# Side-chain swaps in a minibinder for RsfS

The target is the ribosomal silencing factor RsfS from Chloroflexota.

Target sequence: METAEIARKIVNAALNKQASDILLLDLRDVCSFTDYFVICNGESERQLQAICDEVDNMLAKERISPRRQQGSISSGWVILDLGNIIVHIFAPQQREFYALEDMWDKGSTVVKIL

Starting binder sequence: MEEEEKLAEKMIEHLRKNAKDAEEYIEKVEKIKDPKKKIMELFILLIKFGVLGGELAKEIKKFLKSQ

All structures and binding outcomes here are computed predictions rather than measurements.

1. Should E to D at binder position 41 be considered a gain-of-binding swap? Yes, it is predicted to gain binding. In the binder's third helix, D41 keeps the glutamate's hydrogen bonds to target S32 and its contact with target F33, but leaves C31. Binder K37 now also bonds to S32. A shorter acid may let this target loop sit closer. The design becomes the parent, the best so far and the base for further swaps.

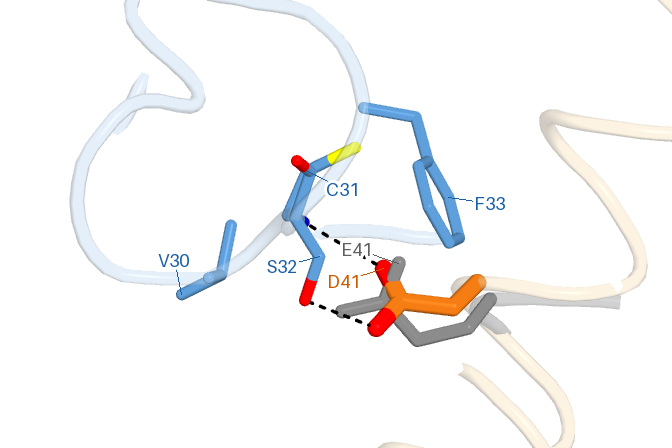
E to D at position 41 beside target V30, C31, S32 and F33, with the old side chain gray, the new one orange and the target blue. These views use one predicted model apiece and draw its polar contacts as dashes; the text goes by what most predictions agree on, which may be fewer bonds.

2. After M to Q at position 40, does the binder bind more or less avidly? Far less avidly, the prediction suggests. M40, in the third helix, rests against target M103 and W104. Glutamine bonds to the M103 backbone but loses W104, and a polar amide probably suits this greasy patch poorly.

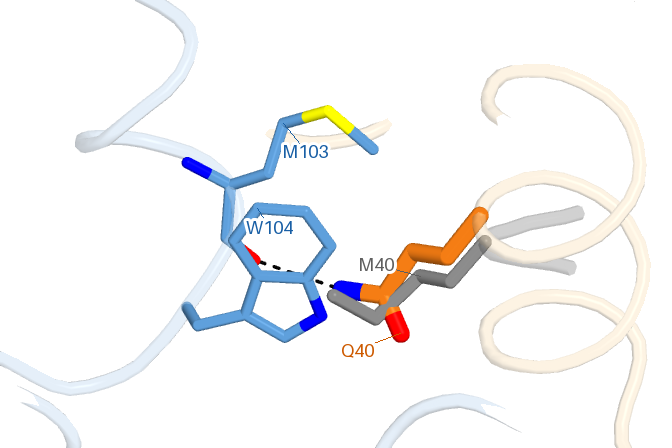
M to Q at position 40, with target M103 and W104.

3. Does L to V at position 45 improve binding? Yes, a predicted improvement. Both side chains reach target F33 from the third helix. With valine, binder K48 also meets F33 and forms hydrogen bonds with target R68 and G83, so the smaller residue may let its neighbor settle in. This design, with D41 and V45, is the new parent.

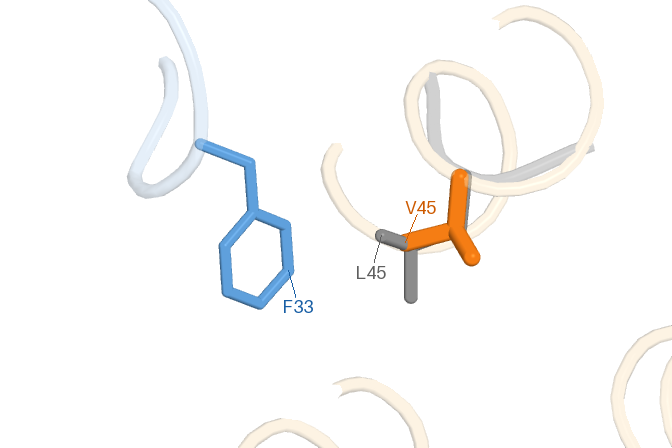
L to V at position 45, with target F33.

4. Is M to Q at position 40 a gain-of-binding swap in this new parent? No, it loses a great deal of predicted binding. This time glutamine keeps the methionine's contact with target W104 and again bonds to the M103 backbone. Losing W104 therefore cannot be the common explanation, and polarity is the likelier cost.

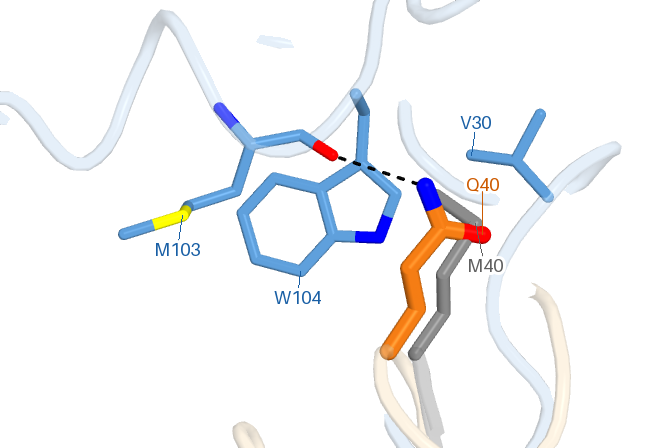
M to Q at position 40, with target V30, M103 and W104.

5. With L to V at position 52, is binding more or less avid? Apparently neither; modelled binding looks unchanged. L52, in a binder loop, lies against target Y98. Valine holds that contact and adds target W77, so a smaller hydrophobe seems adequate. The parent keeps leucine.

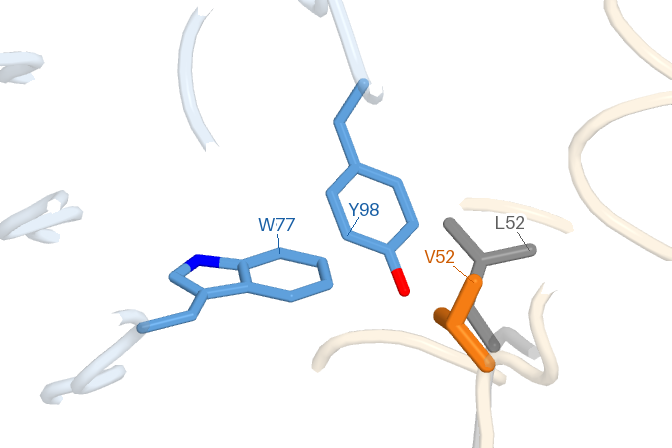
L to V at position 52, with target W77 and Y98.

6. Does K to L at position 61 represent an improvement? No, a predicted regression. From the fourth helix, K61 donates hydrogen bonds to the backbone of target F97 and Y98 and touches M103. Leucine lies against the two aromatic residues but cannot donate those bonds, which probably explains the decline.

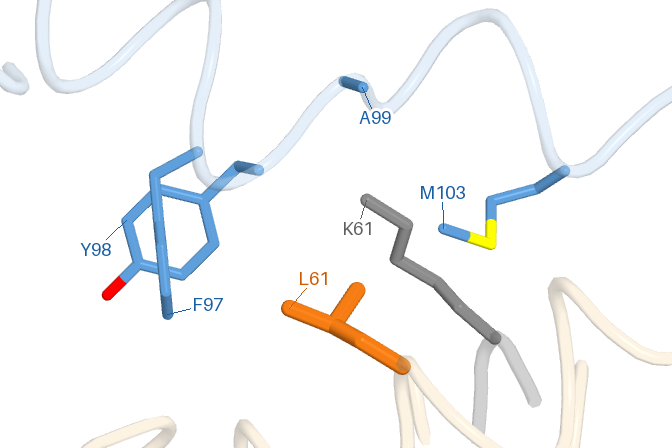
K to L at position 61, with target F97, Y98, A99 and M103.

7. Should Y to H at position 25 count as a gain? No, predicted binding falls sharply. Y25, in the second helix, leans on target F33 and hydrogen-bonds to target R68. Histidine still touches F33 but drops the bond, and binder I47 loses target F37, H88 and L100. A smaller, more polar ring may support the interface less well.

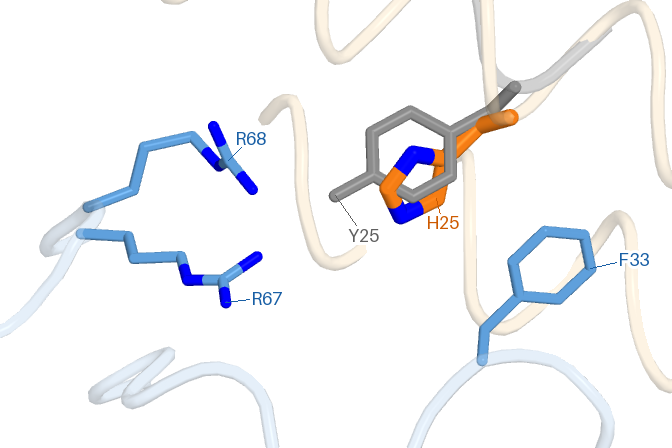
Y to H at position 25, with target F33, R67 and R68.

8. After F to A at position 43, does the binder hold more or less avidly? Less avidly, by the prediction. F43 extends from the third helix to target L100, M103 and W104. Alanine reaches only W104, and a lone methyl group may leave too much space unfilled.

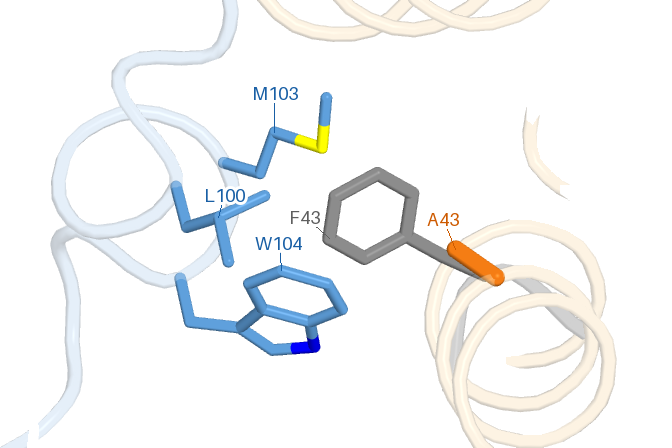
F to A at position 43, with target L100, M103 and W104.

9. Does K to H at position 61 improve binding? No; predicted binding is neither better nor worse. Histidine gives up the bond to target F97 but keeps the one to the Y98 backbone, and touches A99 and M103. Unlike leucine it remains a hydrogen-bond donor, which may suffice. Lysine stays in the parent.

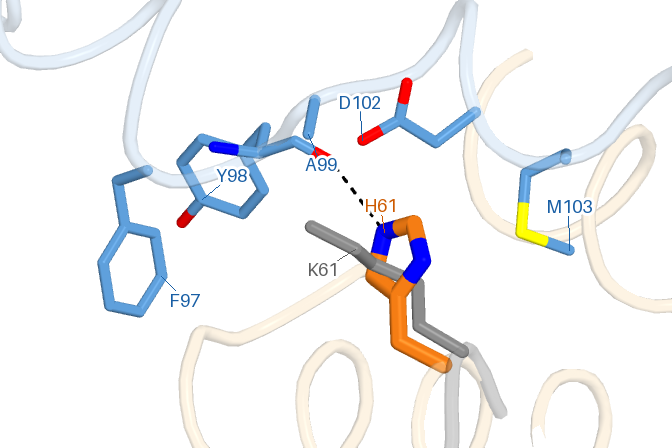
K to H at position 61, with target F97, Y98, A99, D102 and M103.

10. Is K to I at position 61 a gain-of-binding swap? No, it is expected to lose binding. Isoleucine touches target F97, Y98 and M103, just as lysine does, but bonds to none of them. Together with leucine and histidine, this suggests that the position needs a donor more than extra hydrophobic surface.

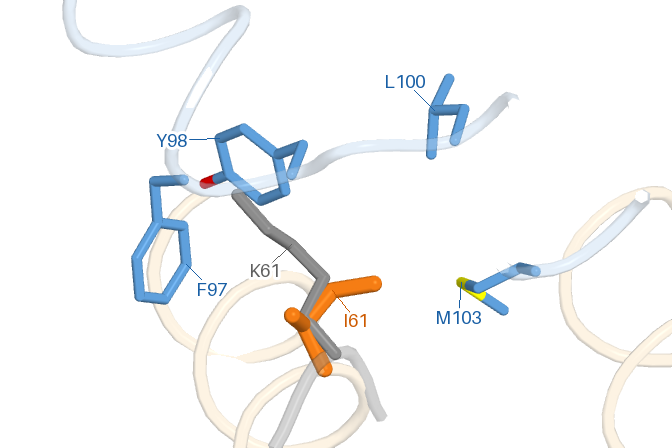
K to I at position 61, the old binder laid onto the new pose, with target F97, Y98, L100 and M103.

11. Does K to S at position 58 make binding more or less avid? Neither, it seems from the prediction. K58, in the fourth helix, rests against target F97, which serine only grazes. That contact appears to contribute little, and the parent stands.

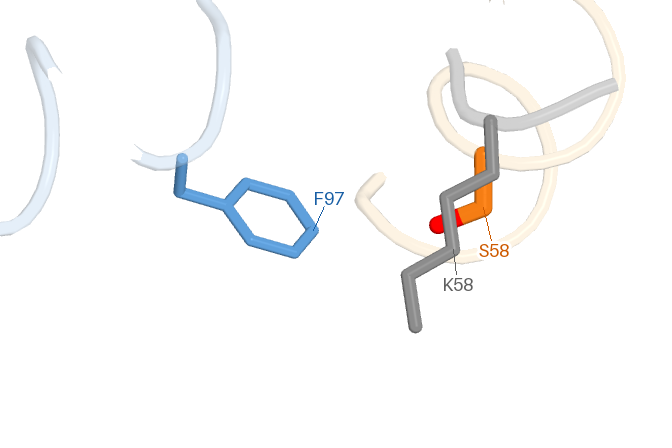
K to S at position 58, with target F97.

12. Is Y to F at position 25 an improvement? No; computed binding stays about level, and tyrosine is retained. Phenylalanine keeps target F33 but lacks the hydroxyl that bonds to R68. That bond thus looks dispensable, and histidine's setback more likely reflects its ring size or polarity.

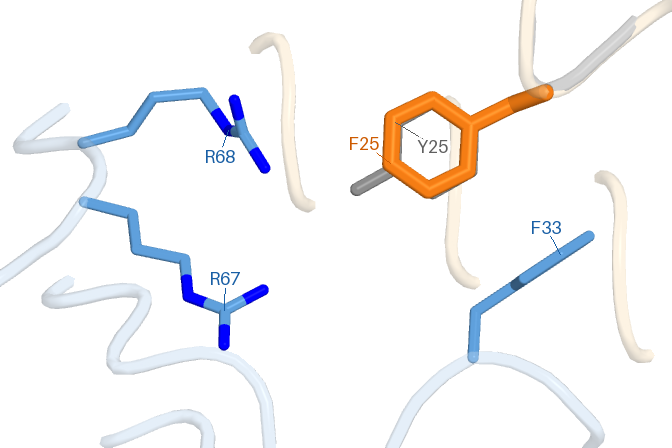
Y to F at position 25, with target F33, R67 and R68.

13. Should F to W at position 43 be considered a gain? No, predicted binding drops. Tryptophan meets the same target residues as phenylalanine: L100, M103 and W104. The contacts offer no clear explanation, though the larger ring may crowd the site.

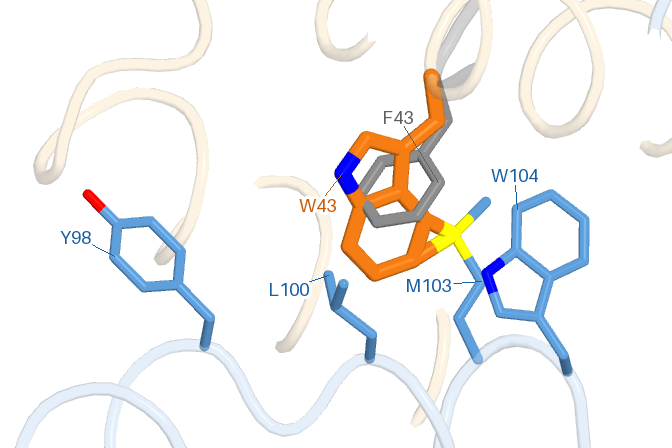
F to W at position 43, with target Y98, L100, M103 and W104.

14. After K to Y at position 48, is binding more or less avid? Far less avid in the prediction, which no longer places the binder reliably. K48, in the third helix, forms a salt bridge with target D81, bonds to the backbone of F33 and G83, and touches I86. A bulky, uncharged ring presumably cannot replace that network, although the new contacts are unknown.

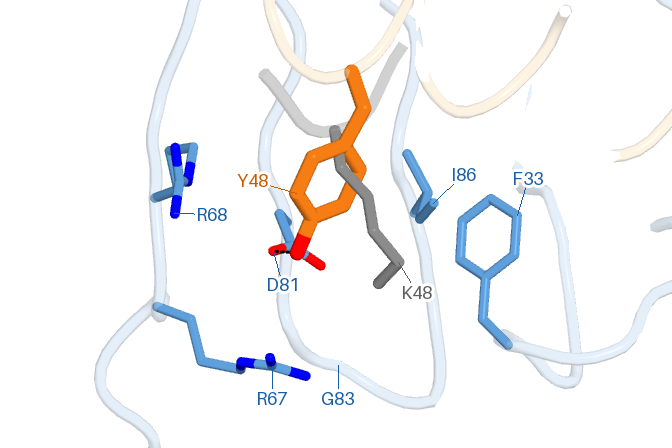
K to Y at position 48, with target F33, R67, R68, D81, G83 and I86.

15. Does K to R at position 58 improve binding? No, the predicted effect is neutral. Arginine lies against target F97 as lysine does. With serine also tolerated, this position seems permissive, and the parent is unchanged.

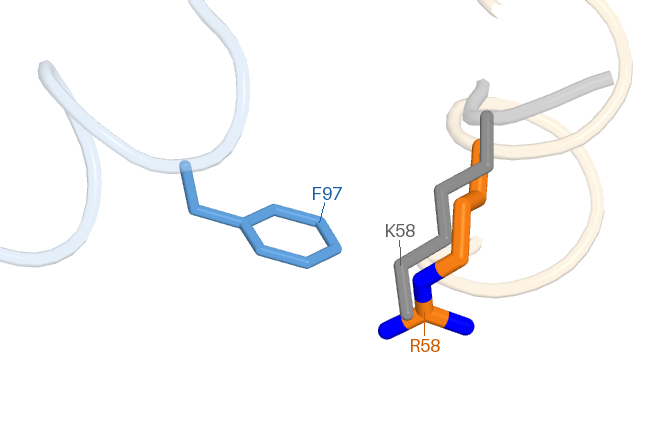
K to R at position 58, with target F97.

16. Is D to N at position 41 a gain-of-binding swap? No, the predicted loss is large, and no trustworthy bound arrangement emerges. D41 hydrogen-bonds to both the side chain and backbone of target S32. Asparagine is similar in size but uncharged, with a donor replacing one acceptor. Since glutamate also makes these bonds, the carboxylate is probably what matters.

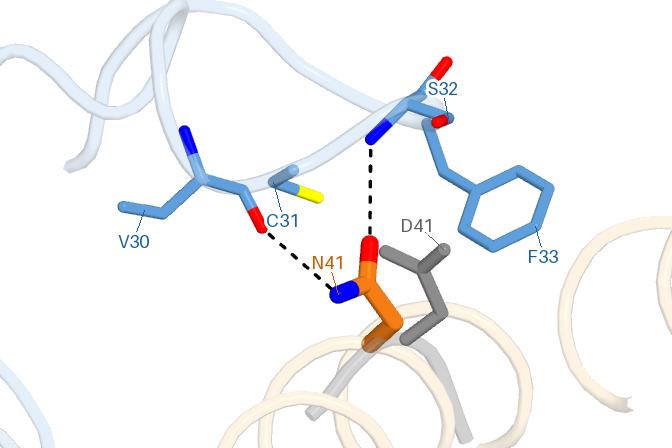
D to N at position 41, with target V30, C31, S32 and F33.

17. With I to Q at position 32, does the binder bind more or less avidly? Apparently neither; predicted binding is much the same. Neither side chain at this binder loop position makes lasting contact with the target. Binder K37 trades its bond to target S32 for contact with C31, at no evident cost. Isoleucine stays.

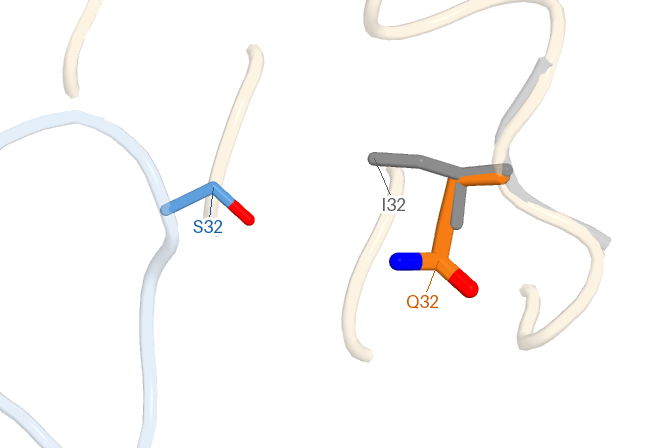
I to Q at binder position 32, with target S32.

18. Does L to F at position 52 represent an improvement? No, a regression in predicted binding. Like valine, phenylalanine keeps target Y98 and adds W77. Here, however, binder A57 loses Y98 and binder I47 loses target L100, suggesting that the ring's bulk displaces its neighbors.

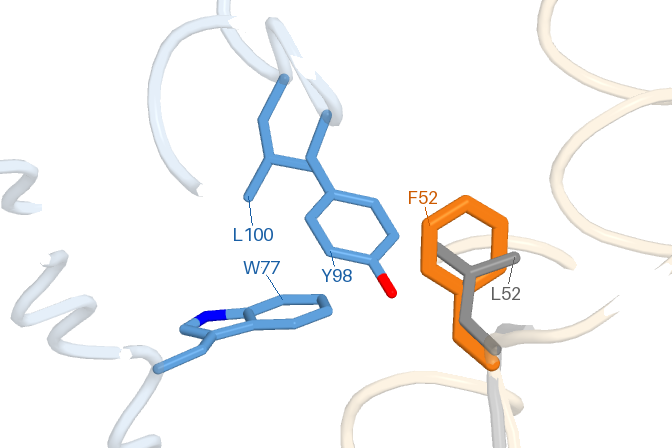
L to F at position 52, with target W77, Y98 and L100.

19. Should F to V at position 43 count as a gain? Yes, it gains predicted binding and is kept. Valine gives up target L100 and M103 and retains W104, while binder I44 gains target F33 and T34, and binder I47 gains I86. Alanine also retains only W104 yet fares worse, so direct contacts do not explain the difference. Valine may be small enough to let the helix settle while filling space that alanine leaves empty.

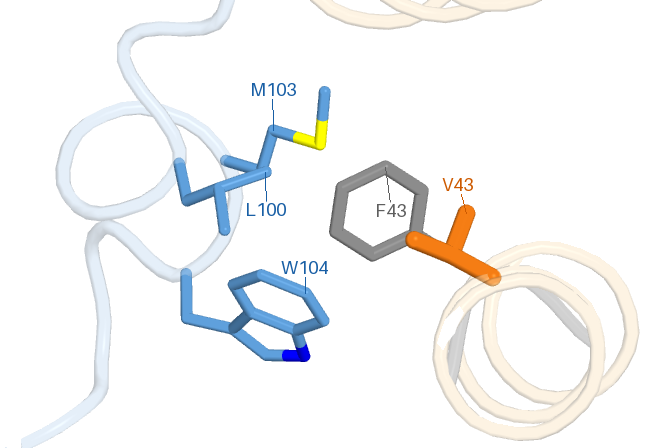
F to V at position 43, with target L100, M103 and W104.

The best design overall carries E to D at position 41, F to V at position 43 and L to V at position 45. It has a confidently modelled interface and is predicted to bind far better than the start.

Final binder sequence: MEEEEKLAEKMIEHLRKNAKDAEEYIEKVEKIKDPKKKIMDLVIVLIKFGVLGGELAKEIKKFLKSQ

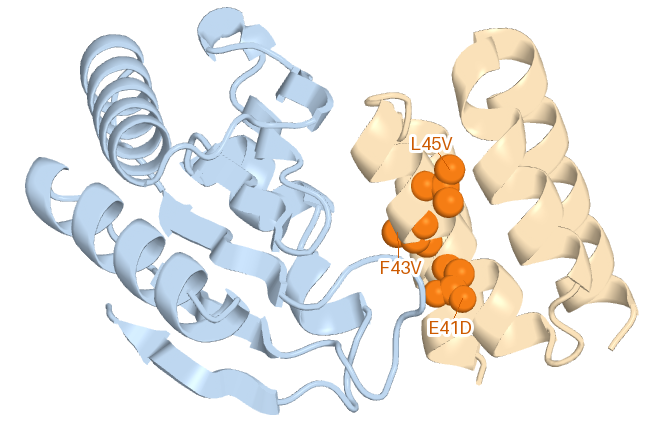
The whole final complex, with the target pale blue, the binder pale orange and the side chains that differ from the start as orange spheres.

The predictions favor an interface carried by the binder's third helix. They call for a short acid at position 41 facing target S32, lysine at 48 facing D81, and methionine over glutamine at 40 beside M103 and W104. Valine is favored at 43 and 45, flanking I44, which, like I47, makes broad hydrophobic contact but is never swapped.

Around that helix, the predictions favor tyrosine or phenylalanine at 25 against target F33, leucine or valine at 52 near Y98, and a hydrogen-bond donor at 61 for the target backbone around Y98. Binder positions 32 and 58 tolerate the swaps tried. The choices to avoid, on these predictions, are amides at 40 and 41, histidine at 25, alanine or tryptophan at 43, tyrosine at 48, phenylalanine at 52, and leucine or isoleucine at 61.